Client: My target is a nucleotidyltransferase domain-containing protein from Marinobacter, possibly just one domain of it: MNFGHIIKKMKTEIESCLSGKSNLLAVYGFGSFFRGSNSYSDIDLLVVCRDNSDDALELYYHVLRNLHFKEISTDVPIDITFLSLSEFESQPLRDMAELVPLWRHQ

The starting binder is a nanobody: QVQLQESGGGLVQAGGSLRLSCTTSGLSFFSDAMSWFRQAPGEEREFVGAIKRISGKTDYADSVKGRFTISRDNAKNTFYLQMNSLKTEDTAVYYCAARAGPISRRAEDLQYWGQGTQVTVSS

Predicted structure:
């Protein structure tokens, strides 16, 4: 399965799993996998939430329980990082310089 | 207000073991990357290792792999650095630090810092 096909399947599963969650603003990929590197130890996702309220904690556990990417055969774990919108806008994101959009709130 | 406080530092013989603790308060849920750094006299702060508080994912500097272990006790808001097979070059002030976002090996990316605890390894 090529990289473009993997990304399309990831986007589809994210939409299926996470649409309708009111605190969810965006999901990005970052790190070596999404840069197309052949040497990656995990697949890195960034979830941006509106705020860090109780709804955000509930979304966090929902993501952990339900977002598995079962149709993508990977030998490496998926590492999920959460930021509130204010943290996303204010932080130096050097390690996330090339964010790949996977999902955005309309 | 966010507070990080290290404890457990001291004097230990080479080959010995020591366990450091970092007790936290006031961290938001998203401040999930907990790190240990160290600084010897005249040197810059050096990454030792880190843990993601919720997932348990760890990362270690090559110089400590196999000798040091980071763990957490989320019920106590406490993170540990178990240091085994200590060498004189492990002598440093050890810092606990935290950030929102992914684990970073760069000290300038960390938002919150403890005051440090001295570890001295004698031969």
């Amino acid at each position: 399965m090529n990289f473009g096909h993997i990304i399309k399947k990831m986007k589809t599963e994210i939409e299926s799993c996470l649409s309708g969650k009111s605190n969810l603003l965006a999901v990005y990929g970052f790190g070596s996998f999404f840069r197309g590197s052949n040497s990656y130890s995990d697949i890195d996702l960034l979830v941006v939430c509106r705020d860090n309220s109780d709804d955000a904690l509930e979304l966090y556990y929902h993501v952990l329980r339900n977002l598995h990417f079962k149709e993508i055969s990977t030998d490496v774990p998926i590492d999920i990082t959460f930021l509130s919108l204010s943290e996303f806008e204010s932080q130096p994101l050097r390690d996330m310089a090339e964010l790949v959009p996977l999902w955005r709130h309309q | 207000q966010v507070q990080l406080q290290e404890s457990g530092g001291g004097l230990v013989q080479a080959g010995g073991s020591l366990r450091l603790s970092c007790t936290t308060s006031g961290l938001s849920f998203f401040s999930d990357a907990m790190s240990w750094f160290r600084q010897a006299p005249g040197e810059e702060r050096e990454f030792v290792g880190a843990i993601k508080r919720i997932s348990g994912k760890t990362d270690y500097a090559d110089s400590v792999k196999g000798r040091f272990t980071i763990s957490r006790d989320n019920a106590k808001n406490t993170f540990y650095l178990q240091m085994n097979s200590l060498k004189t070059e492990d002598t440093a002030v050890y810092y606990c630090a935290a950030r929102a976002g992914p684990i970073s090996r760069r000290a300038e990316d960390l938002q919150y810092w403890g005051q440090g605890t001295q570890v001295t390894v004698s031969s």

How does it sit?

Consultant: All structures here are models, so every effect on binding is a prediction, not a measurement. Numbering runs sequentially along each chain, not by an antibody scheme.

In CDR1, the binder's F29 lies against target helix residues L57 and Y60, while its F30 nestles among the target's C49, N52, A56, F82, L83, S84 and E87. In CDR2, K52 forms a salt bridge with target D79 and a hydrogen bond to T81, K57 pairs with target D42 and D79, and I54 rests on target Y60. In CDR3, A100 meets target E87, P102 meets the target's own F30 and M96, and R106 sits near the like-charged target R94.

Client: What does I54V do to the binder?

Consultant: I54 leans on target Y60, and the calculation is indifferent to shortening it. Valine still reaches that ring, so the missing methyl group probably contributes little. The starting sequence remains the working design, the one each variant is compared with.

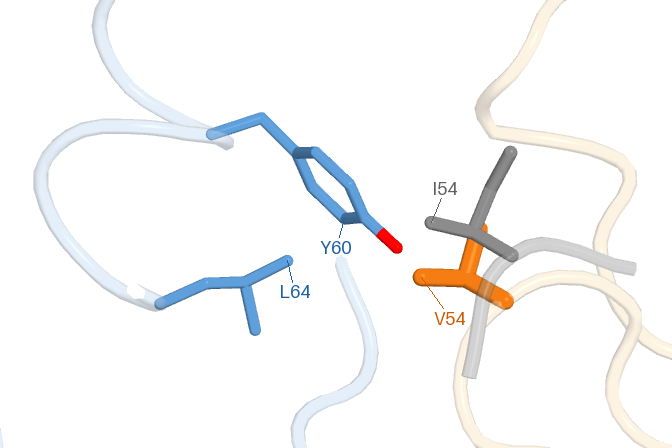
I54V beside target Y60 and L64, with the old side chain gray, the new one orange and target residues blue. Throughout, dashed lines are the polar contacts of just the one model drawn; only those that persist from model to model count as bonds in the text.

Client: What about G101Y with D109Y?

Consultant: These CDR3 residues make only glancing contact, G101 with target T81 and L83, and D109 with P92. The pair is strongly disfavored by the calculation, and no reliable binding arrangement emerges. A ring may not fit where glycine sits, though either substitution could be responsible.

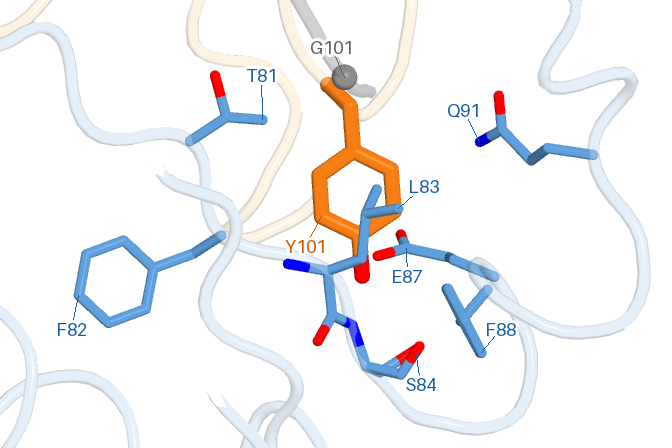
G101Y, laid onto the earlier design's pose, near target T81, L83 and E87.

Client: And P102N with Q111S?

Consultant: P102 rests against target F30 and M96, and Q111 grazes target Q91. This variant is disfavored. N102 hydrogen-bonds to target D95, while S111 has no lasting contact. The new bond may be poor compensation for proline's nonpolar contact and rigidity.

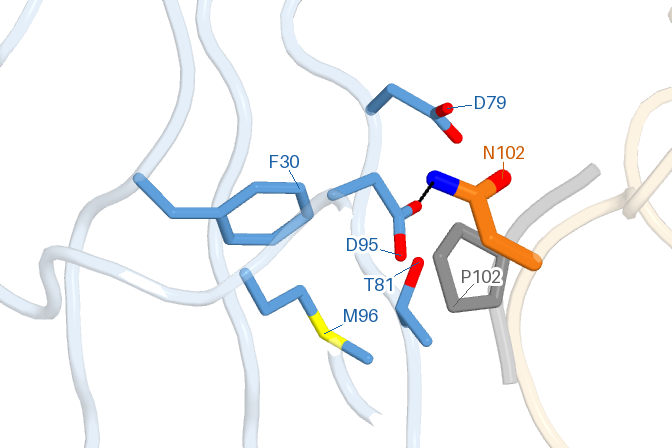
P102N near target F30, D95 and M96.

Client: How do F30G, S55N and R106L fare together?

Consultant: The binder's F30 fills the pocket around target F82, S55 has no steady partner, and R106 is near target R94. The calculation disfavors the set. N55 hydrogen-bonds to target D79 and L106 removes a charge repulsion, but G30 only brushes F82. Emptying the pocket plausibly outweighs those gains, even with binder F29 now reaching A56 and F82.

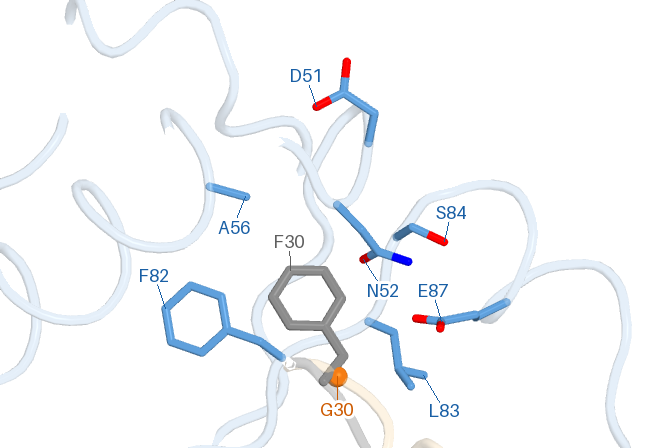
F30G amid target N52, A56, F82 and E87.

Client: What if the only substitution is F30L?

Consultant: That replaces the ring spanning target C49, N52, A56, F82 to S84, and E87. It is favored by the calculation and becomes the working design. Leucine keeps those contacts except C49 and A56. Meanwhile, binder F29 gains target N52 and A56, and binder D32 hydrogen-bonds to Y60, so the benefit may come from how the whole loop settles.

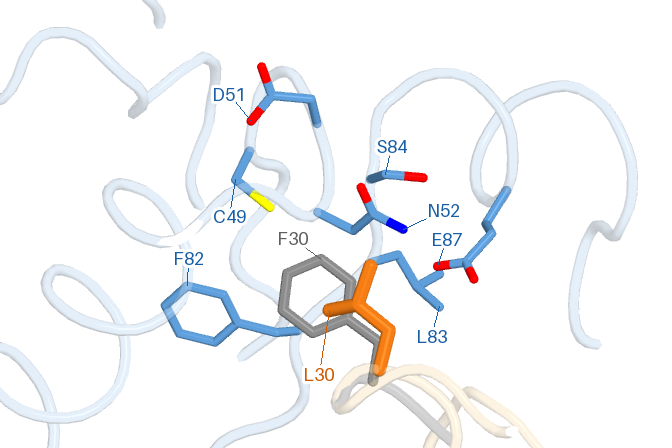
F30L among target N52, F82, S84 and E87.

Client: What happens with I54L and L110Y?

Consultant: I54 now touches target Y60 and Y61, while L110 has no regular contact. The calculation favors the pair, and both are carried forward. L54 touches just Y60, Y110 stays off the target, and binder F29 and D32 lose their contacts with Y60. None of this explains the gain or shows which substitution supplies it.

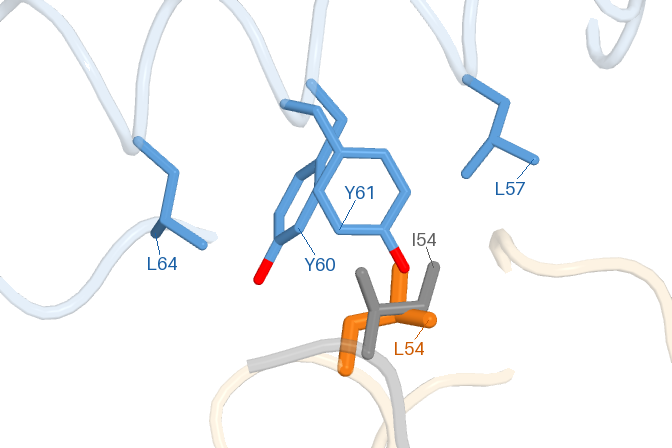
I54L beside target L57, Y60 and Y61.

Client: How about L30F, S104R and D109L?

Consultant: L30 contacts target N52, F82, S84 and E87. S104 skims target D95, and D109 is near that same acid. The combination is heavily disfavored. Yet phenylalanine reaches more of the pocket, R104 forms a salt bridge with D95, and L109 removes a repulsion. Restoring phenylalanine undoes an earlier gain, but the contacts do not account for so large a drop.

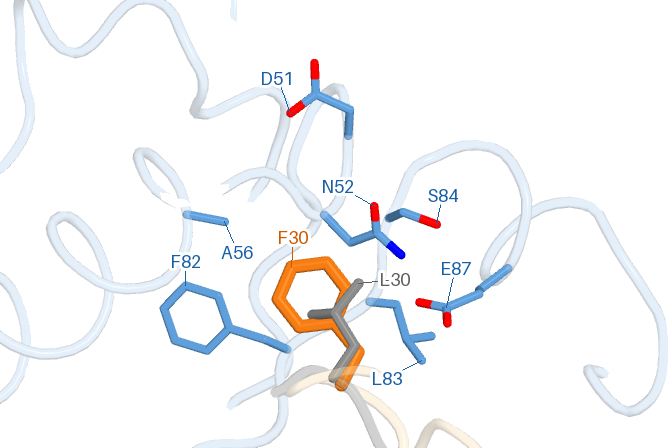
L30F surrounded by target N52, A56, F82 and E87.

Client: And L30W alone?

Consultant: In place of the leucine against target N52, F82, S84 and E87, tryptophan is disfavored. It adds C49 and A56 but gives up S84, and binder F29 trades target N52 for Y60. The bulky ring may sit awkwardly with these particular loop neighbors.

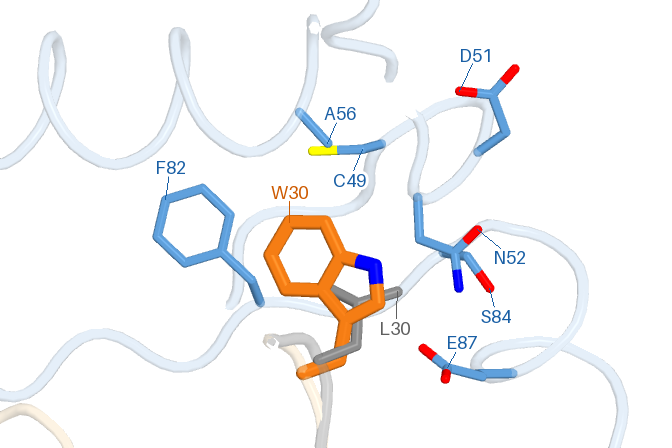
L30W near target C49, A56, F82 and E87.

Client: What does the calculation make of K52R?

Consultant: K52 pairs with target D79 and hydrogen-bonds to T81 and the backbone of I80. Arginine is strongly disfavored, and the model cannot place the binder with confidence. The charge is unchanged, so lysine's compact tip may simply suit this strand better than a broad guanidinium group.

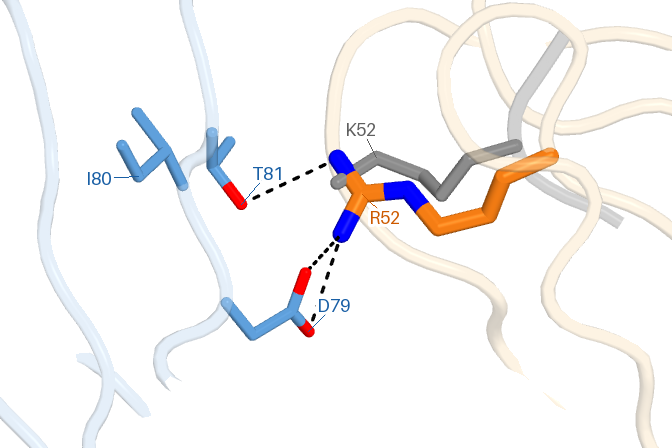
K52R at target D79, I80 and T81.

Client: Suppose the variant has G101I, R106G and D109W.

Consultant: G101 lightly touches target T81 and L83, R106 lies against R94, and D109 is close to D95. The calculation comes down heavily against this trio, with no dependable pose. Removing like-charge pairings is evidently not enough. Added bulk or an altered CDR3 shape could be the cost.

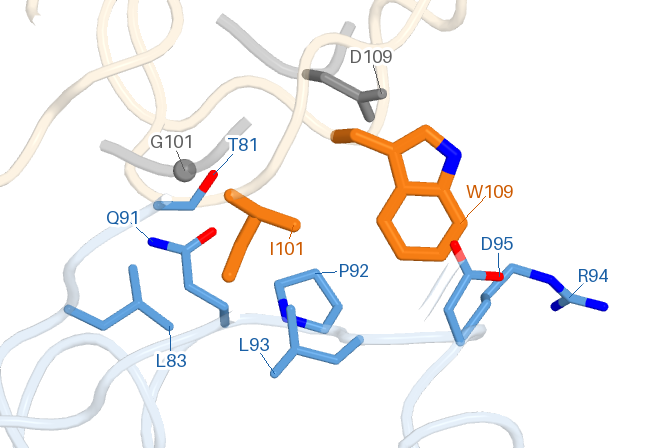
G101I and D109W near target T81, L83, R94 and D95.

Client: What about L30Q with G101Y?

Consultant: L30 occupies the pocket by target F82, and G101 just reaches T81 and L83. This pair is sharply disfavored, and its placement is uncertain. Glutamine puts a polar group in a partly nonpolar site. Crowding at 101 is also plausible, although that substitution is never seen alone.

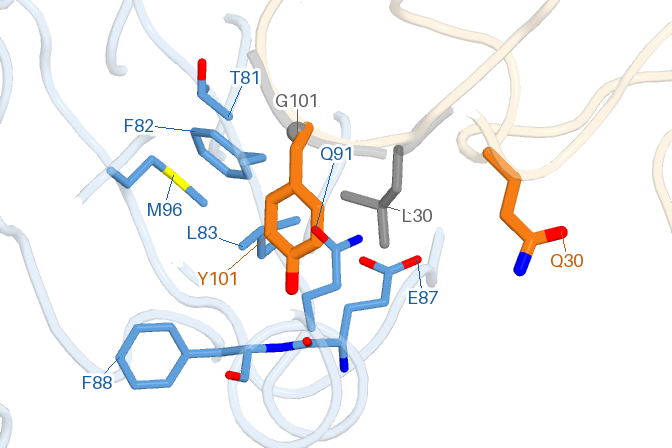
L30Q and G101Y, laid onto the earlier design's pose, near target T81, F82, L83 and E87.

Client: And F29R with K52R?

Consultant: F29 lies against target N52, A56 and L57, while K52 holds D79, I80 and T81. The calculation strongly disfavors the variant. R29 forms a salt bridge with target D54, R52 keeps lysine's partners, and binder L30 loses target E87. Since K52R is costly by itself, it could explain the result without help from F29R.

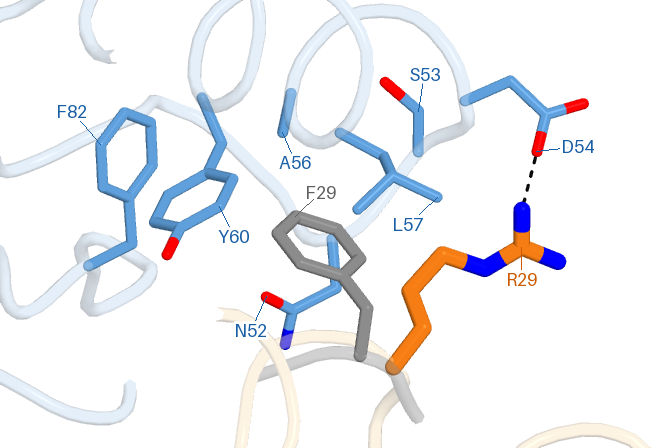
F29R near target N52, D54 and L57.

Client: What comes of F29R, L30W and M34L?

Consultant: F29 touches target N52, A56 and L57, L30 sits by F82, and M34 has no stable target contact. Together they are favored by the calculation, giving a new working design.

R29 pairs with target D54, hydrogen-bonds to the backbone of N52 and S53, and lies along L57. W30 spreads across the pocket from C49 to E87, reaching L57 and Y60 and hydrogen-bonding to the D51 backbone. Binder S28 gains a hydrogen bond to E87. Tryptophan is disfavored alone, so its new neighbor may let it seat differently, though L34 could also help from off the interface.

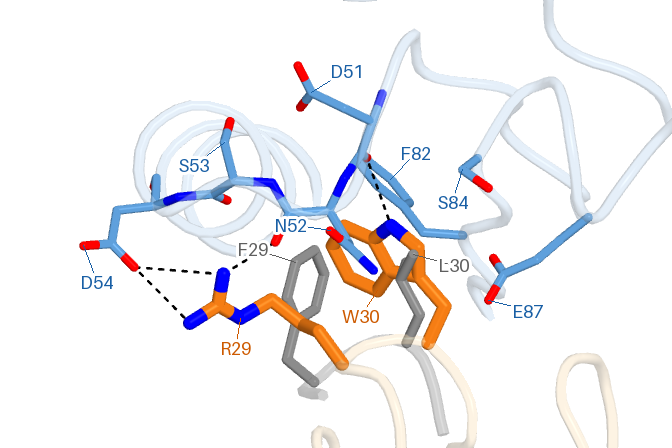
L30W and F29R among target D51, N52, D54 and F82.

Client: How does L54I with S104G compare?

Consultant: L54 rests on target Y60, and S104 grazes D95. The pair is disfavored. Isoleucine adds target L57 and Y61, while G104 makes no steady contact. A wider reach need not mean a better fit, and glycine may also loosen CDR3.

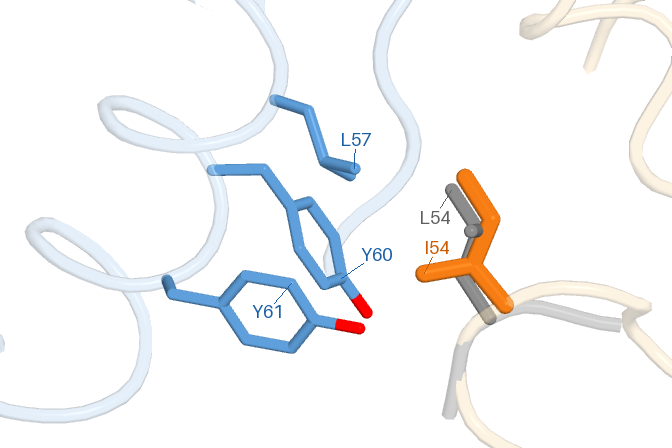
L54I alongside target L57, Y60 and Y61.

Client: And L54I with S28N and A100F?

Consultant: Besides L54 on target Y60, this changes S28, which hydrogen-bonds to E87, and A100, which skims L83 and E87. The calculation is strongly against it and yields no trustworthy pose. Phenylalanine may crowd the interface, or asparagine may disturb the bond to E87.

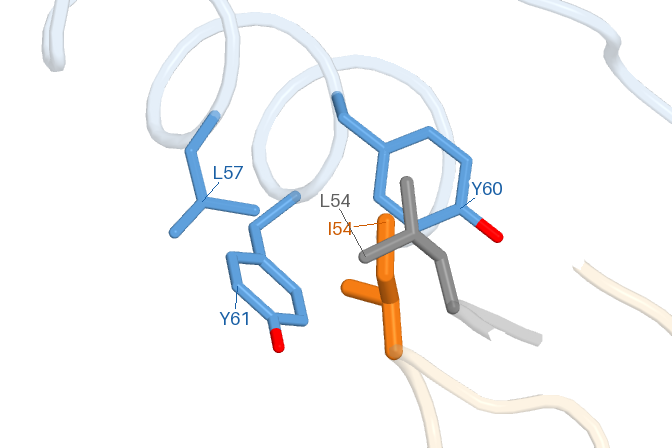
L54I near target L57, Y60 and Y61.

Client: What does K52R do in the current working design?

Consultant: K52 still engages target D79, T81 and the I80 backbone. The substitution is disfavored, though less severely than before. Arginine keeps D79 and T81 but misses I80, and binder K57 no longer nestles against D79. A poorer geometric fit remains the likely reason.

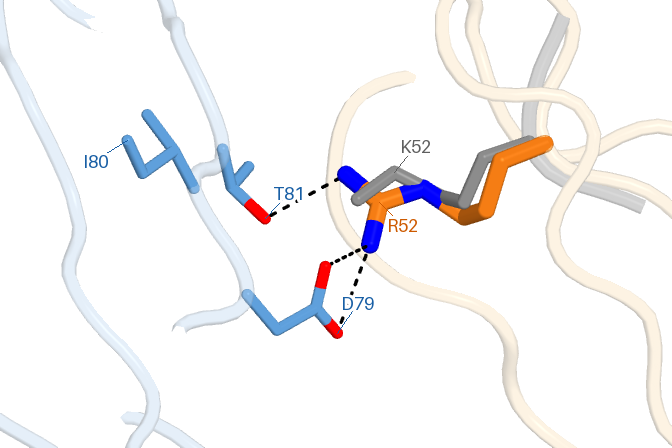
K52R against target D79, I80 and T81.

Client: What about R29Y, W30F and D32Y?

Consultant: R29 engages target N52, S53, D54 and L57, W30 fills the pocket and bonds to D51, and D32 has no steady partner. This set is strongly disfavored, leaving the binder's position unresolved. Tyrosine cannot form the salt bridge, and phenylalanine lacks tryptophan's hydrogen-bond donor, so both losses may contribute.

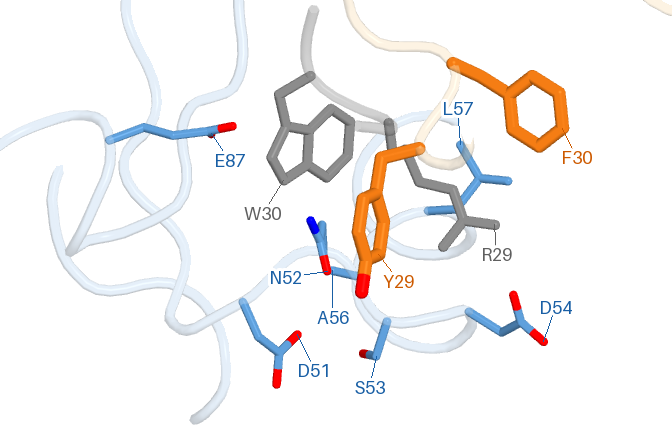
W30F and R29Y, laid onto the earlier design's pose, near target D51, N52, D54 and L57.

Client: And K52G with R99L?

Consultant: K52 holds target D79, I80 and T81, while R99 pairs with D95 and hydrogen-bonds to the P92 backbone. The calculation heavily disfavors this variant and finds no convincing pose. Stripping positive charge from beside these acidic residues is the probable cause, though the substitutions cannot be separated.

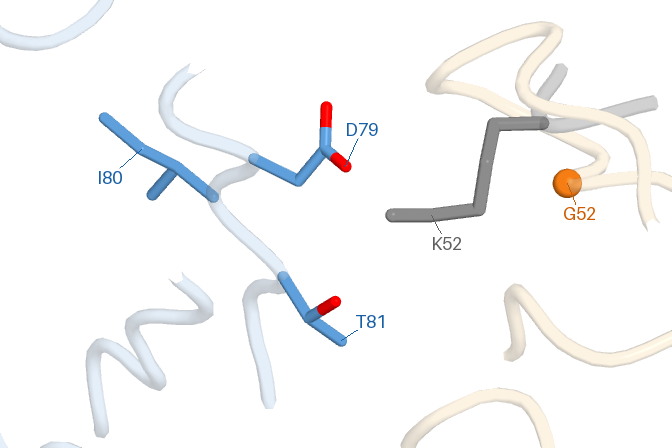
K52G at target D79, I80 and T81.

Client: Which design is best overall?

Consultant: The one carrying F29R, F30W, M34L, I54L and L110Y. It is strongly favored over the start, with moderate confidence in its predicted interface. Its sequence is: QVQLQESGGGLVQAGGSLRLSCTTSGLSRWSDALSWFRQAPGEEREFVGAIKRLSGKTDYADSVKGRFTISRDNAKNTFYLQMNSLKTEDTAVYYCAARAGPISRRAEDYQYWGQGTQVTVSS

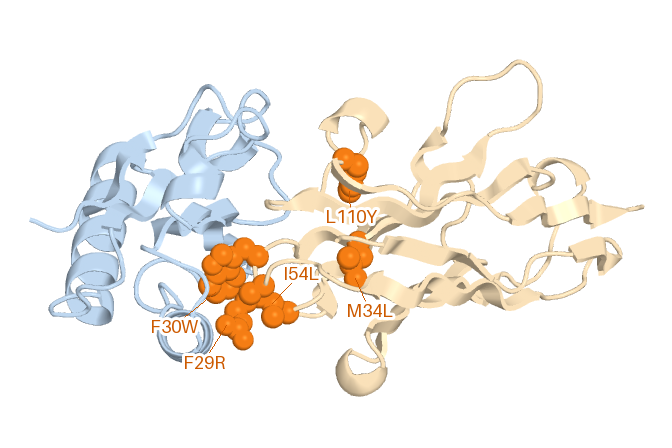
The final complex, with the target pale blue, the binder pale orange and side chains that differ from the start as orange spheres.

Client: So what does this target want from a binder?

Consultant: The predictions favor a hydrophobic side chain at binder position 30, in the pocket around target F82. That means leucine beside F29, or tryptophan together with R29 and L34, where the arginine reaches target D54. They favor lysine over arginine at 52, facing target D79, I80 and T81.

The best model also has K57 against target D42 and D79, R99 against D95, S28 bonded to E87, an aliphatic residue at 54 on Y60, and P102 against target F30 and M96. None of these is shown to be essential on its own.

The predictions argue against bulk at binder positions 100 and 101, glycine or glutamine at 30, and removing the charges at 52 and 99, although all of that evidence comes from combined substitutions. Extra contacts or fewer like-charge pairings do not by themselves ensure better predicted binding.